The target is a TerB family tellurite resistance protein from Cohaesibacter.

Target sequence: MGLFSALDRSNINIDFRDDMHAKATLITAMSALDGEISKDEIDIAPIVKALCVGLDNTDQAKDHFKSLRETYSTPEIIAAAFSYIEPEAHRTVFFAACMVTMADGFVDFDEQEALFDMATLSPALSDDIASQIVGVAGMLIKEKKHQQQKQA

Starting binder, a 71-residue minibinder: MTFEEEVEKFQANLSDDDREVLAMFAKADKSDLSSLDEVLEAVKSKPLSDYFRASILFSIRKHEREILRRQ

Here is the predicted structure of the unmutated complex.
Amino acid sequence: MGLFSALDRSNINIDFRDDMHAKATLITAMSALDGEISKDEIDIAPIVKALCVGLDNTDQAKDHFKSLRETYSTPEIIAAAFSYIEPEAHRTVFFAACMVTMADGFVDFDEQEALFDMATLSPALSDDIASQIVGVAGMLIKEKKHQQQKQA
Amino acid sequence: MTFEEEVEKFQANLSDDDREVLAMFAKADKSDLSSLDEVLEAVKSKPLSDYFRASILFSIRKHEREILRRQ
């Protein structure tokens, strides 16, 4: 399985305008992975804005993703976007991907596979660092839900 | 609050059981399913914090996936 994914990525020709555009496309693709129904409650715009300083409109990323889906699978789009993004941003992008996928407490198989692929592809995401990011994301989601219950 | 501050908070909140399992994982042979299974049994048997459990299971499952894909 990993071998065919690597070969597929070597044949992918996707243009990104810059790192910000690639980040927004990746997060859009993560939220669209099989979990559109399970992700109805999650607004990705704040996460995209936190990663992509100066990108005020996520509609461009959604339009780009829809266009790419005419040719590429969602996992292929994620891999291409992640590979385009500078390694210095891989930890922040992985963190945002964890927040998007873990927010409802369930990570489906396709989402888990995408997270594993990011952690495997990036030297910035050693086991220790990737697992700490997962732990931090889980902790923050739990704290946010607790605060919402107190204010409700 | 910064990401670095959140990492420090996560690490400071680890229990003695969490740290014991983390040490077991650090010593485990990550290319050997049997070694990973020993850590996984400890994860199942100990009262770990919820988010440390998520963290260590991510690492264990990732390594198991890599081993199985190469067989």

All structures and binding changes described here are computed from modelled interfaces, not measured.

Round 1 sets Ser55→Asn against the starting design, and the predicted advantage in binding goes to the starting design. Ser55, in the binder's fourth helix, lies against the target's Ser131 and hydrogen bonds to its backbone. The variant cannot be placed reliably on the target, so its contacts are unknown, but the longer amide may fit poorly where a small hydroxyl reaches the backbone. The starting sequence remains the working design.

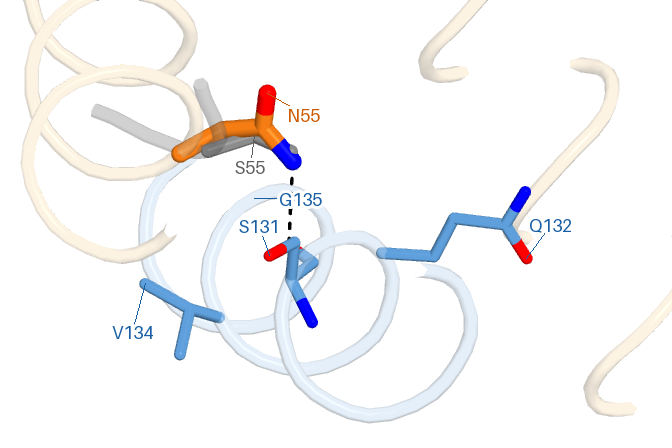
Ser55→Asn near the target's Ser131, Gln132, Val134 and Gly135, with the old side chain gray, the new one orange and target residues blue. In every panel, a dashed line is a polar contact in that particular model; the discussion ignores those that don't recur across predictions.

Round 2 examines Val7→Ile/Met24→Gln, and predicted binding is enhanced. Position 7, in the first helix, only grazes the target's Gln132 and Val136 with either side chain. Position 24, in the second helix, has no lasting contact with the target before or after, and the binder's Phe3 loses touch with the target's Val136. These contacts do not explain the gain, and neither edit can be credited alone. Both enter the working design.

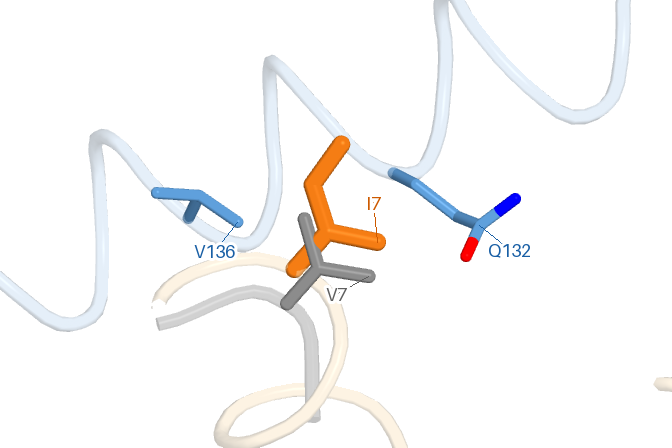
Val7→Ile beside the target's Gln132 and Val136.

With Ser55→Gly/Arg65→Glu in round 3, modelled binding deteriorates sharply from that of the working design. Arg65, in the fourth helix, forms salt bridges with the target's Glu113 and Asp117 and rests against its Phe116. Glutamate would bring a negative charge to this acidic patch, while glycine removes the hydroxyl at position 55 and tends to loosen a helix. Either could be responsible. No dependable bound structure emerges, and the pair is discarded.

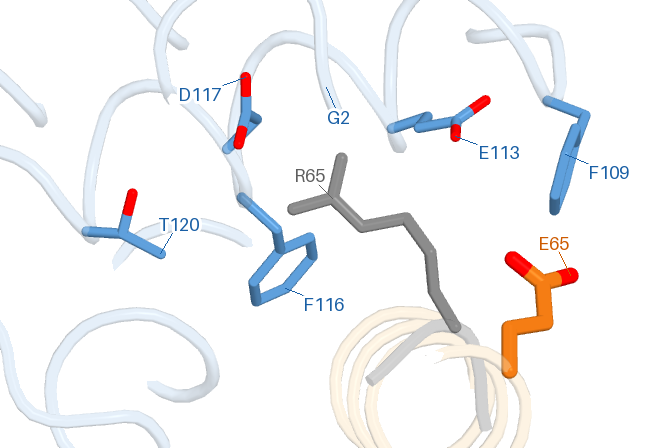
Arg65→Glu with the target's Glu113, Phe116, Asp117 and Thr120.

For round 4, consider Ala54→Glu/Phe58→Tyr. Predicted affinity falls far below that of the working design. Phe58, in the fourth helix, sits among the target's Phe94, Leu115, Phe116, Ala119 and Val134, and Ala54, a turn away, brushes the same valine. The variant's position is uncertain, but a hydroxyl and a carboxylate would both be costly to bury on so hydrophobic a surface. Neither edit is kept.

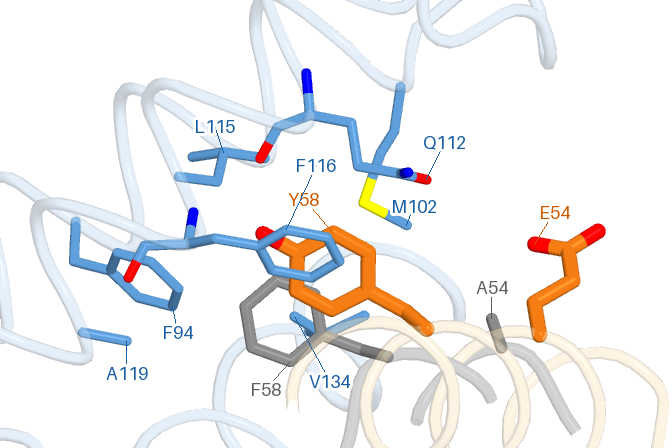
Phe58→Tyr and Ala54→Glu, laid onto the earlier design's pose, with the target's Phe94, Met102, Leu115, Phe116, Ala119 and Val134.

By the model's reckoning, the Lys9→Glu/Arg61→Gln variant of round 5 is a much weaker binder than the working design. Lys9, in the first helix, lies along the target's Met139 and pairs with its Glu143; glutamate holds neither contact. In the fourth helix, Gln61 trades arginine's contact with the target's Phe116 for a hydrogen bond to its Gln112. The binder's Ile7 settles against the target's Gln132, but its Arg69 loses a salt bridge to the target's Asp117. The lost charge pairs and packing probably outweigh the additions, and the working design stands.

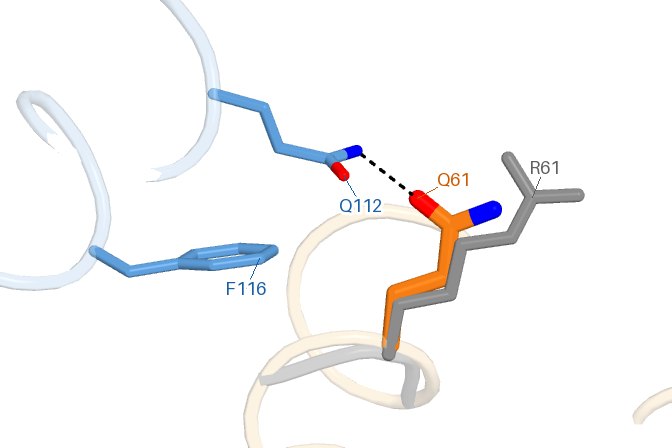
Arg61→Gln beside the target's Gln112 and Phe116.

Introducing Glu6→Phe/Arg65→Leu in round 6 is expected to lower binding greatly. Glu6, in the first helix, touches the target's Leu51 and Leu140, neighbours that could in principle suit a nonpolar residue. Leucine at position 65, however, cannot form salt bridges with the target's Glu113 and Asp117. That loss is a plausible cause, although without a trustworthy complex the phenylalanine cannot be cleared. Both edits are dropped.

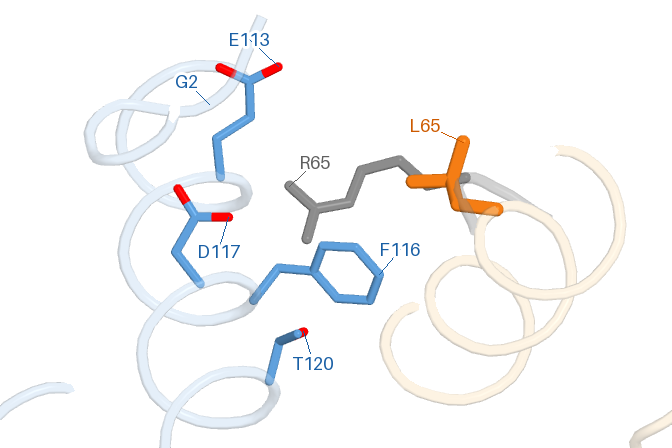
Arg65→Leu with the target's Glu113, Phe116 and Asp117.

Round 7 compares Ser55→Phe/Arg61→Lys with the working design, which holds a large predicted advantage. Phe55 lies against the target's Ser131 and Gln132 but cannot make serine's hydrogen bond to the backbone. Lys61 still reaches the target's Phe116, as arginine does. Together with round 1, this suggests that position 55 wants a small hydroxyl, though the lysine may share the blame. The pair is set aside.

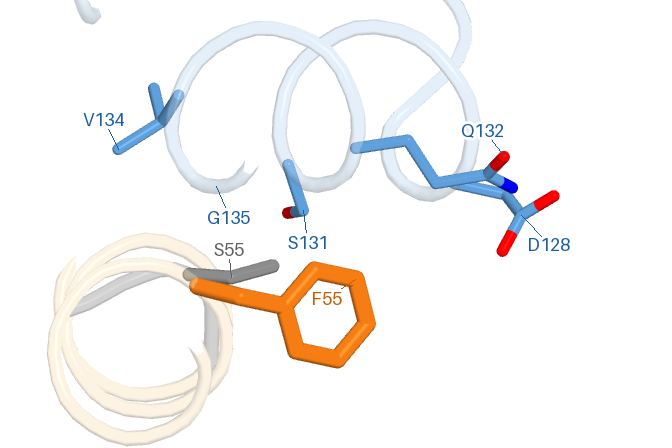
Ser55→Phe near the target's Asp128, Ser131, Gln132 and Gly135.

Round 8 examines Arg65→Lys alone, and computed binding is greatly diminished. Lysine keeps the salt bridges to the target's Glu113 and Asp117, still touches its Phe116 and now also lies against Glu113. The only evident loss is the bridge from the binder's Arg69 to Asp117, so the contacts hardly account for the size of the drop. Arginine's broad, flat guanidinium group may engage these carboxylates better than a single amino group can. Arg65 stays.

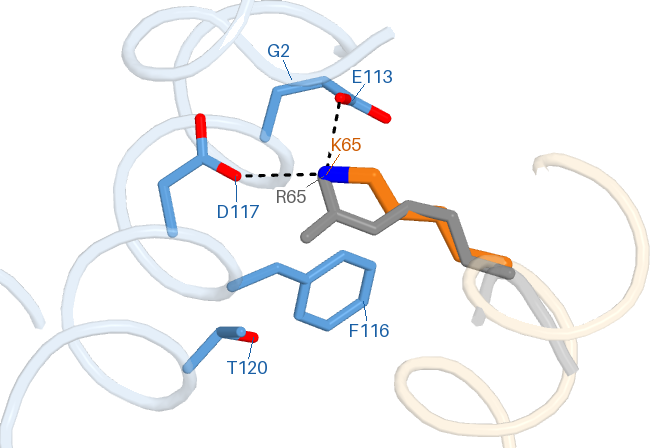
Arg65→Lys facing the target's Glu113, Phe116 and Asp117.

Under Phe58→Trp/Arg61→Leu in round 9, predicted binding deteriorates steeply, and the model finds no convincing placement for the variant. Tryptophan may be too large for the hydrophobic site that Phe58 fills, and leucine lacks the reach and charge of the arginine that lies on the target's Phe116. The two effects cannot be separated, and the working design is unchanged.

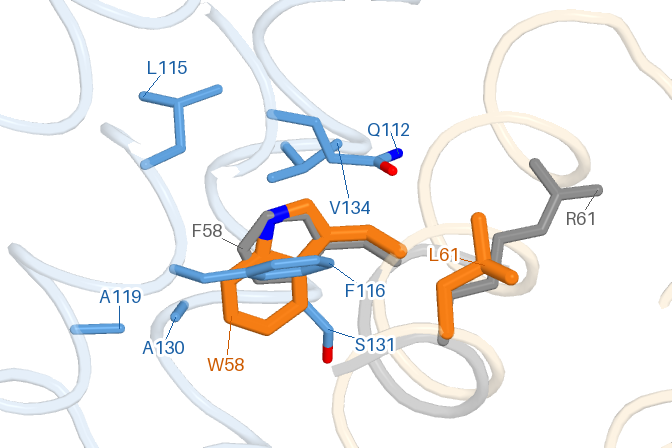
Phe58→Trp and Arg61→Leu with the target's Gln112, Leu115, Phe116, Ala119 and Val134.

In round 10, consider Arg65→Pro. The expected affinity is far lower than that of the working design. Proline has no charge to offer the target's Glu113 and Asp117, and it lacks the backbone amide hydrogen that a helix needs. The variant's binding geometry is unresolved, but lost salt bridges and a distorted fourth helix are both likely contributors. The edit is rejected.

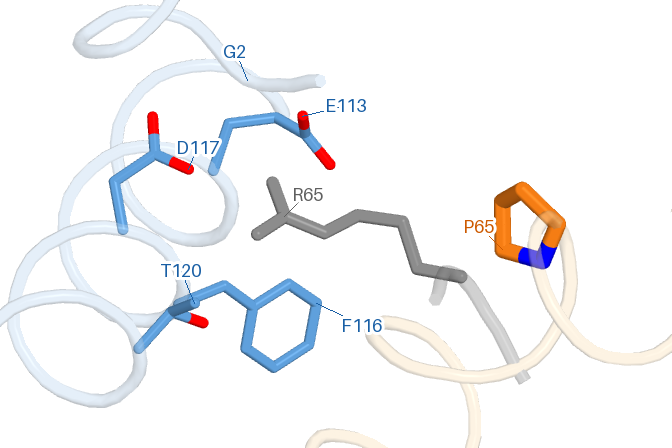
Arg65→Pro, laid onto the earlier design's pose, near the target's Glu113, Phe116 and Asp117.

The Glu4→Asp variant of round 11 is, as modelled, a stronger binder than the working design. Position 4 lies near the start of the first helix, and neither side chain keeps any regular contact with the target. The edit preserves the charge and shortens the side chain by one carbon. The contacts offer no explanation for the gain. Asp4 joins the working design.

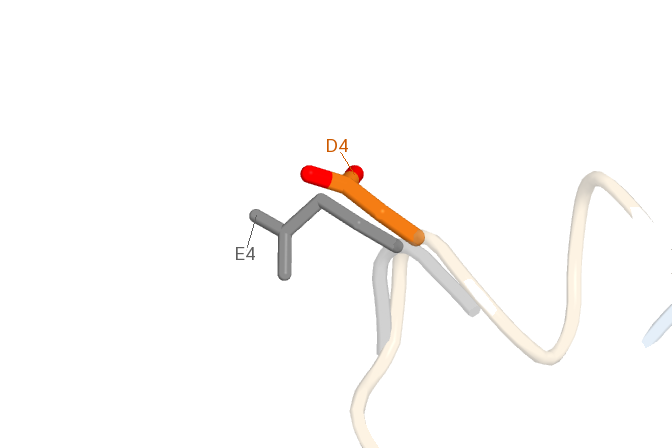
Glu4→Asp, with no target residue close enough to be drawn.

Making Gln11→Ala/Arg65→Tyr in round 12 is predicted to lower binding severely. Gln11, in the first helix, hydrogen bonds to the target's Gln132, which alanine's methyl group cannot do. Tyrosine might lie against the target's Phe116 but cannot replace the salt bridges of Arg65. No reliable complex is obtained. The result agrees with the other replacements of Arg65 and leaves the worth of Gln11 open, and neither edit is retained.

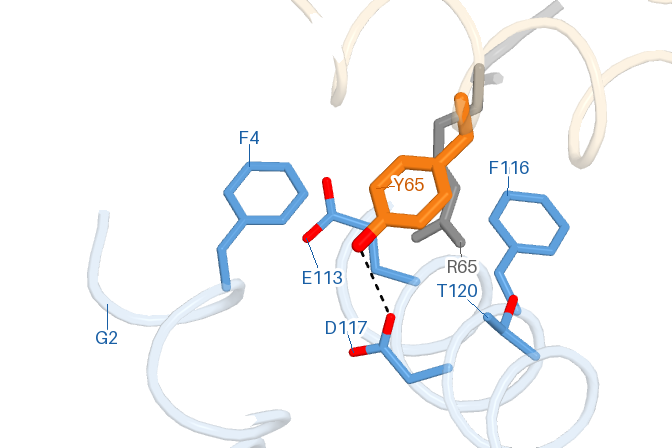
Arg65→Tyr with the target's Glu113, Phe116 and Asp117.

Round 13 weighs Tyr51→Ala against the working design, and the predicted advantage goes to the variant. Tyr51, in the binder's fourth helix, covers the target's Gly138 and Met139; alanine keeps only the contact with Met139. Meanwhile the binder's Phe58 picks up contact with the target's Ala119. Removing the bulky ring may let the helix seat more closely, and alanine itself favors helical structure. Ala51 is carried forward.

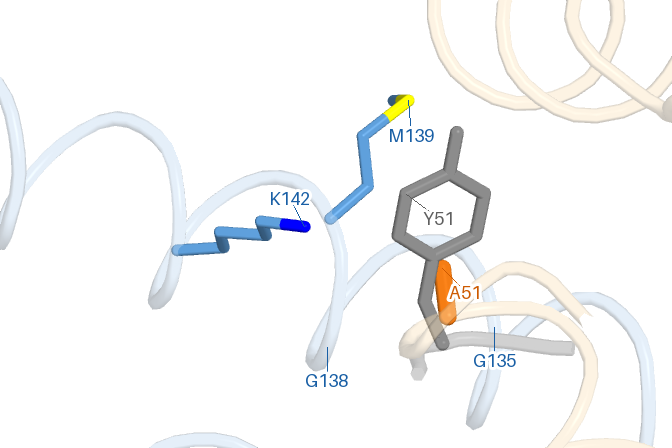
Tyr51→Ala beside the target's Gly135, Gly138, Met139 and Lys142.

Round 14 examines Glu6→Met/Lys44→Arg, and computed binding is essentially unaffected. Glu6 at this stage touches the target's Leu51, whereas methionine also reaches its Val136 and Leu140. Position 44, in the third helix, stays clear of the target with either residue. The binder's Phe58 loses its contact with the target's Ala119, which may offset the added hydrophobic packing. The working design remains as it is.

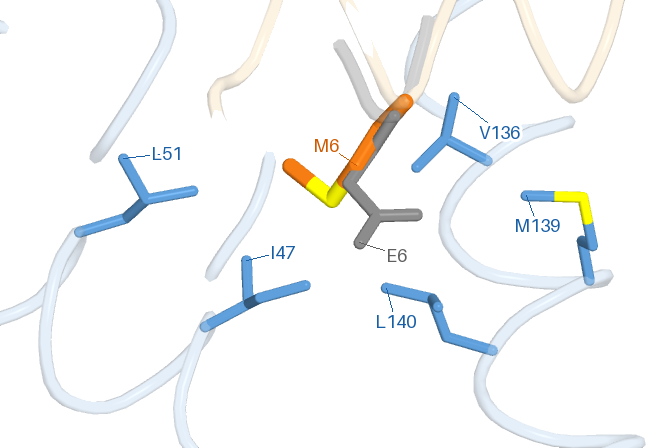
Glu6→Met among the target's Ile47, Leu51, Val136, Met139 and Leu140.

With Ala54→Ile in round 15, predicted binding deteriorates markedly. Alanine only skims the target's Met102 and Val134, while isoleucine presses against its Val134 and Gly138. The binder's Ile7 and His63 gain contacts with the target's Gln132 and Asp127, respectively. However, Phe10 parts from the target's Met139, Phe58 from its Ala119, and Lys62 from its Thr120. The branched side chain probably acts as a wedge that shifts the binder, so an apparent gap need not be usable space. Ala54 is kept.

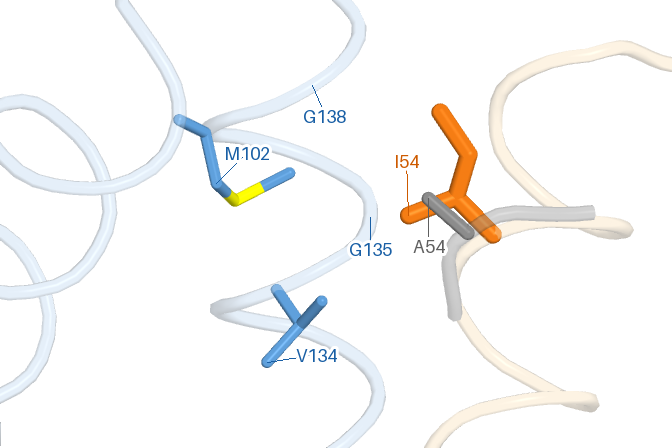
Ala54→Ile with the target's Met102, Val134, Gly135 and Gly138.

For round 16, consider Phe10→Met. Modelled affinity is lowered by a wide margin. Phe10, in the first helix, spreads across the target's Gln132, Gly135, Val136 and Met139, whereas methionine reaches only Gln132 and Gly135. The binder's Ile7, Asp50 and Ala51 pick up contacts, and its Phe58 again loses the target's Ala119. A glycine leaves a shallow hollow on a helix, and a flat ring probably covers this one and its hydrophobic rim better than a flexible chain does. Phe10 stays.

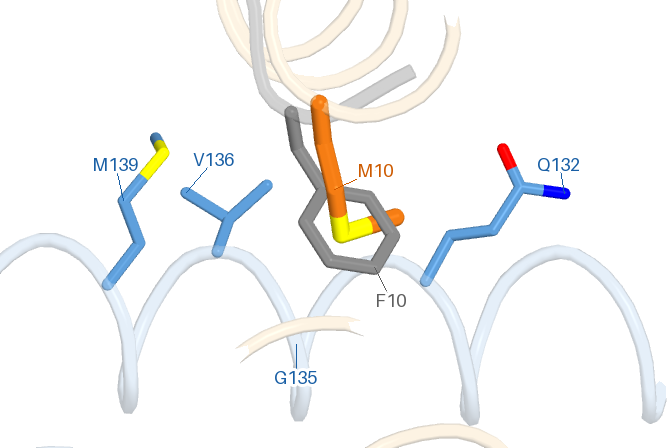
Phe10→Met over the target's Gln132, Gly135, Val136 and Met139.

In round 17, the model rates Glu6→Met alone as about as good a binder as the working design. Methionine exchanges glutamate's contact with the target's Leu51 for contacts with its Val136 and Leu140, and the binder's Phe58 once more slips from the target's Ala119. As in round 14, extra hydrophobic contact here brings no net predicted gain, and Glu6 is retained.

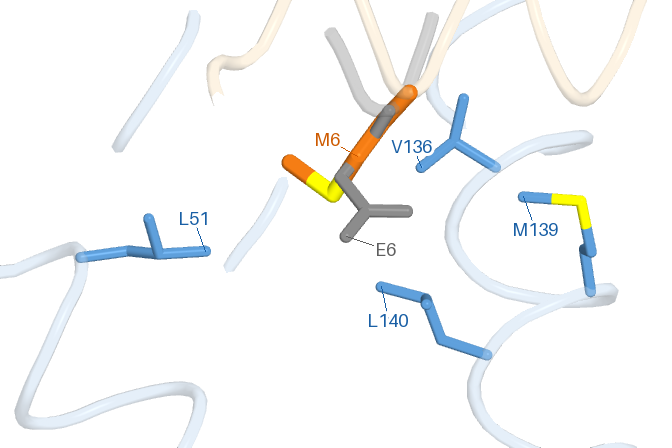
Glu6→Met near the target's Leu51, Val136, Met139 and Leu140.

The best design overall is the one reached in round 13, carrying Glu4→Asp/Val7→Ile/Met24→Gln/Tyr51→Ala. It is predicted to bind far better than the starting design, and its interface is modelled with confidence.

Final sequence: MTFDEEIEKFQANLSDDDREVLAQFAKADKSDLSSLDEVLEAVKSKPLSDAFRASILFSIRKHEREILRRQ

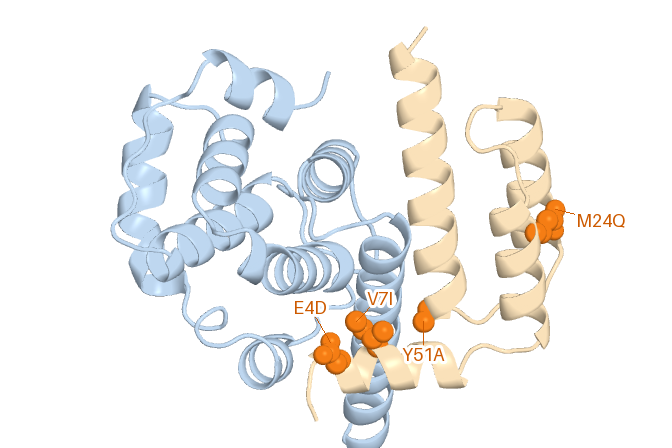
The whole final complex, with the target pale blue, the binder pale orange and the side chains that differ from the start as orange spheres.

Against this target, the predictions favor an interface carried by the binder's first and fourth helices, each with a phenylalanine anchor. Phe10 covers the target's surface around Gly135, Val136 and Met139, and Phe58 fills the hydrophobic site that includes its Phe94, Leu115, Phe116 and Val134. The case for Phe10 is direct, whereas Phe58 is replaced only alongside other edits.

Around these anchors, the predictions favor positive charge facing the target's acids. Position 65 needs arginine specifically, opposite the target's Glu113 and Asp117, with Arg69 in support. Lys9 opposite the target's Glu143 and Arg61 against its Phe116 also appear worth keeping, though neither is tested alone. Where the fourth helix passes close to the target, small residues fare best: alanine at 51 and 54, and serine at 55 for its hydrogen bond to the backbone of the target's Ser131.

Position 6 accepts glutamate or methionine about equally. The changes to avoid, on these predictions, are added bulk at 54 or 55, loss of the ring at 10 and replacement of Arg65, even by lysine, and probably also a larger or more polar ring at 58.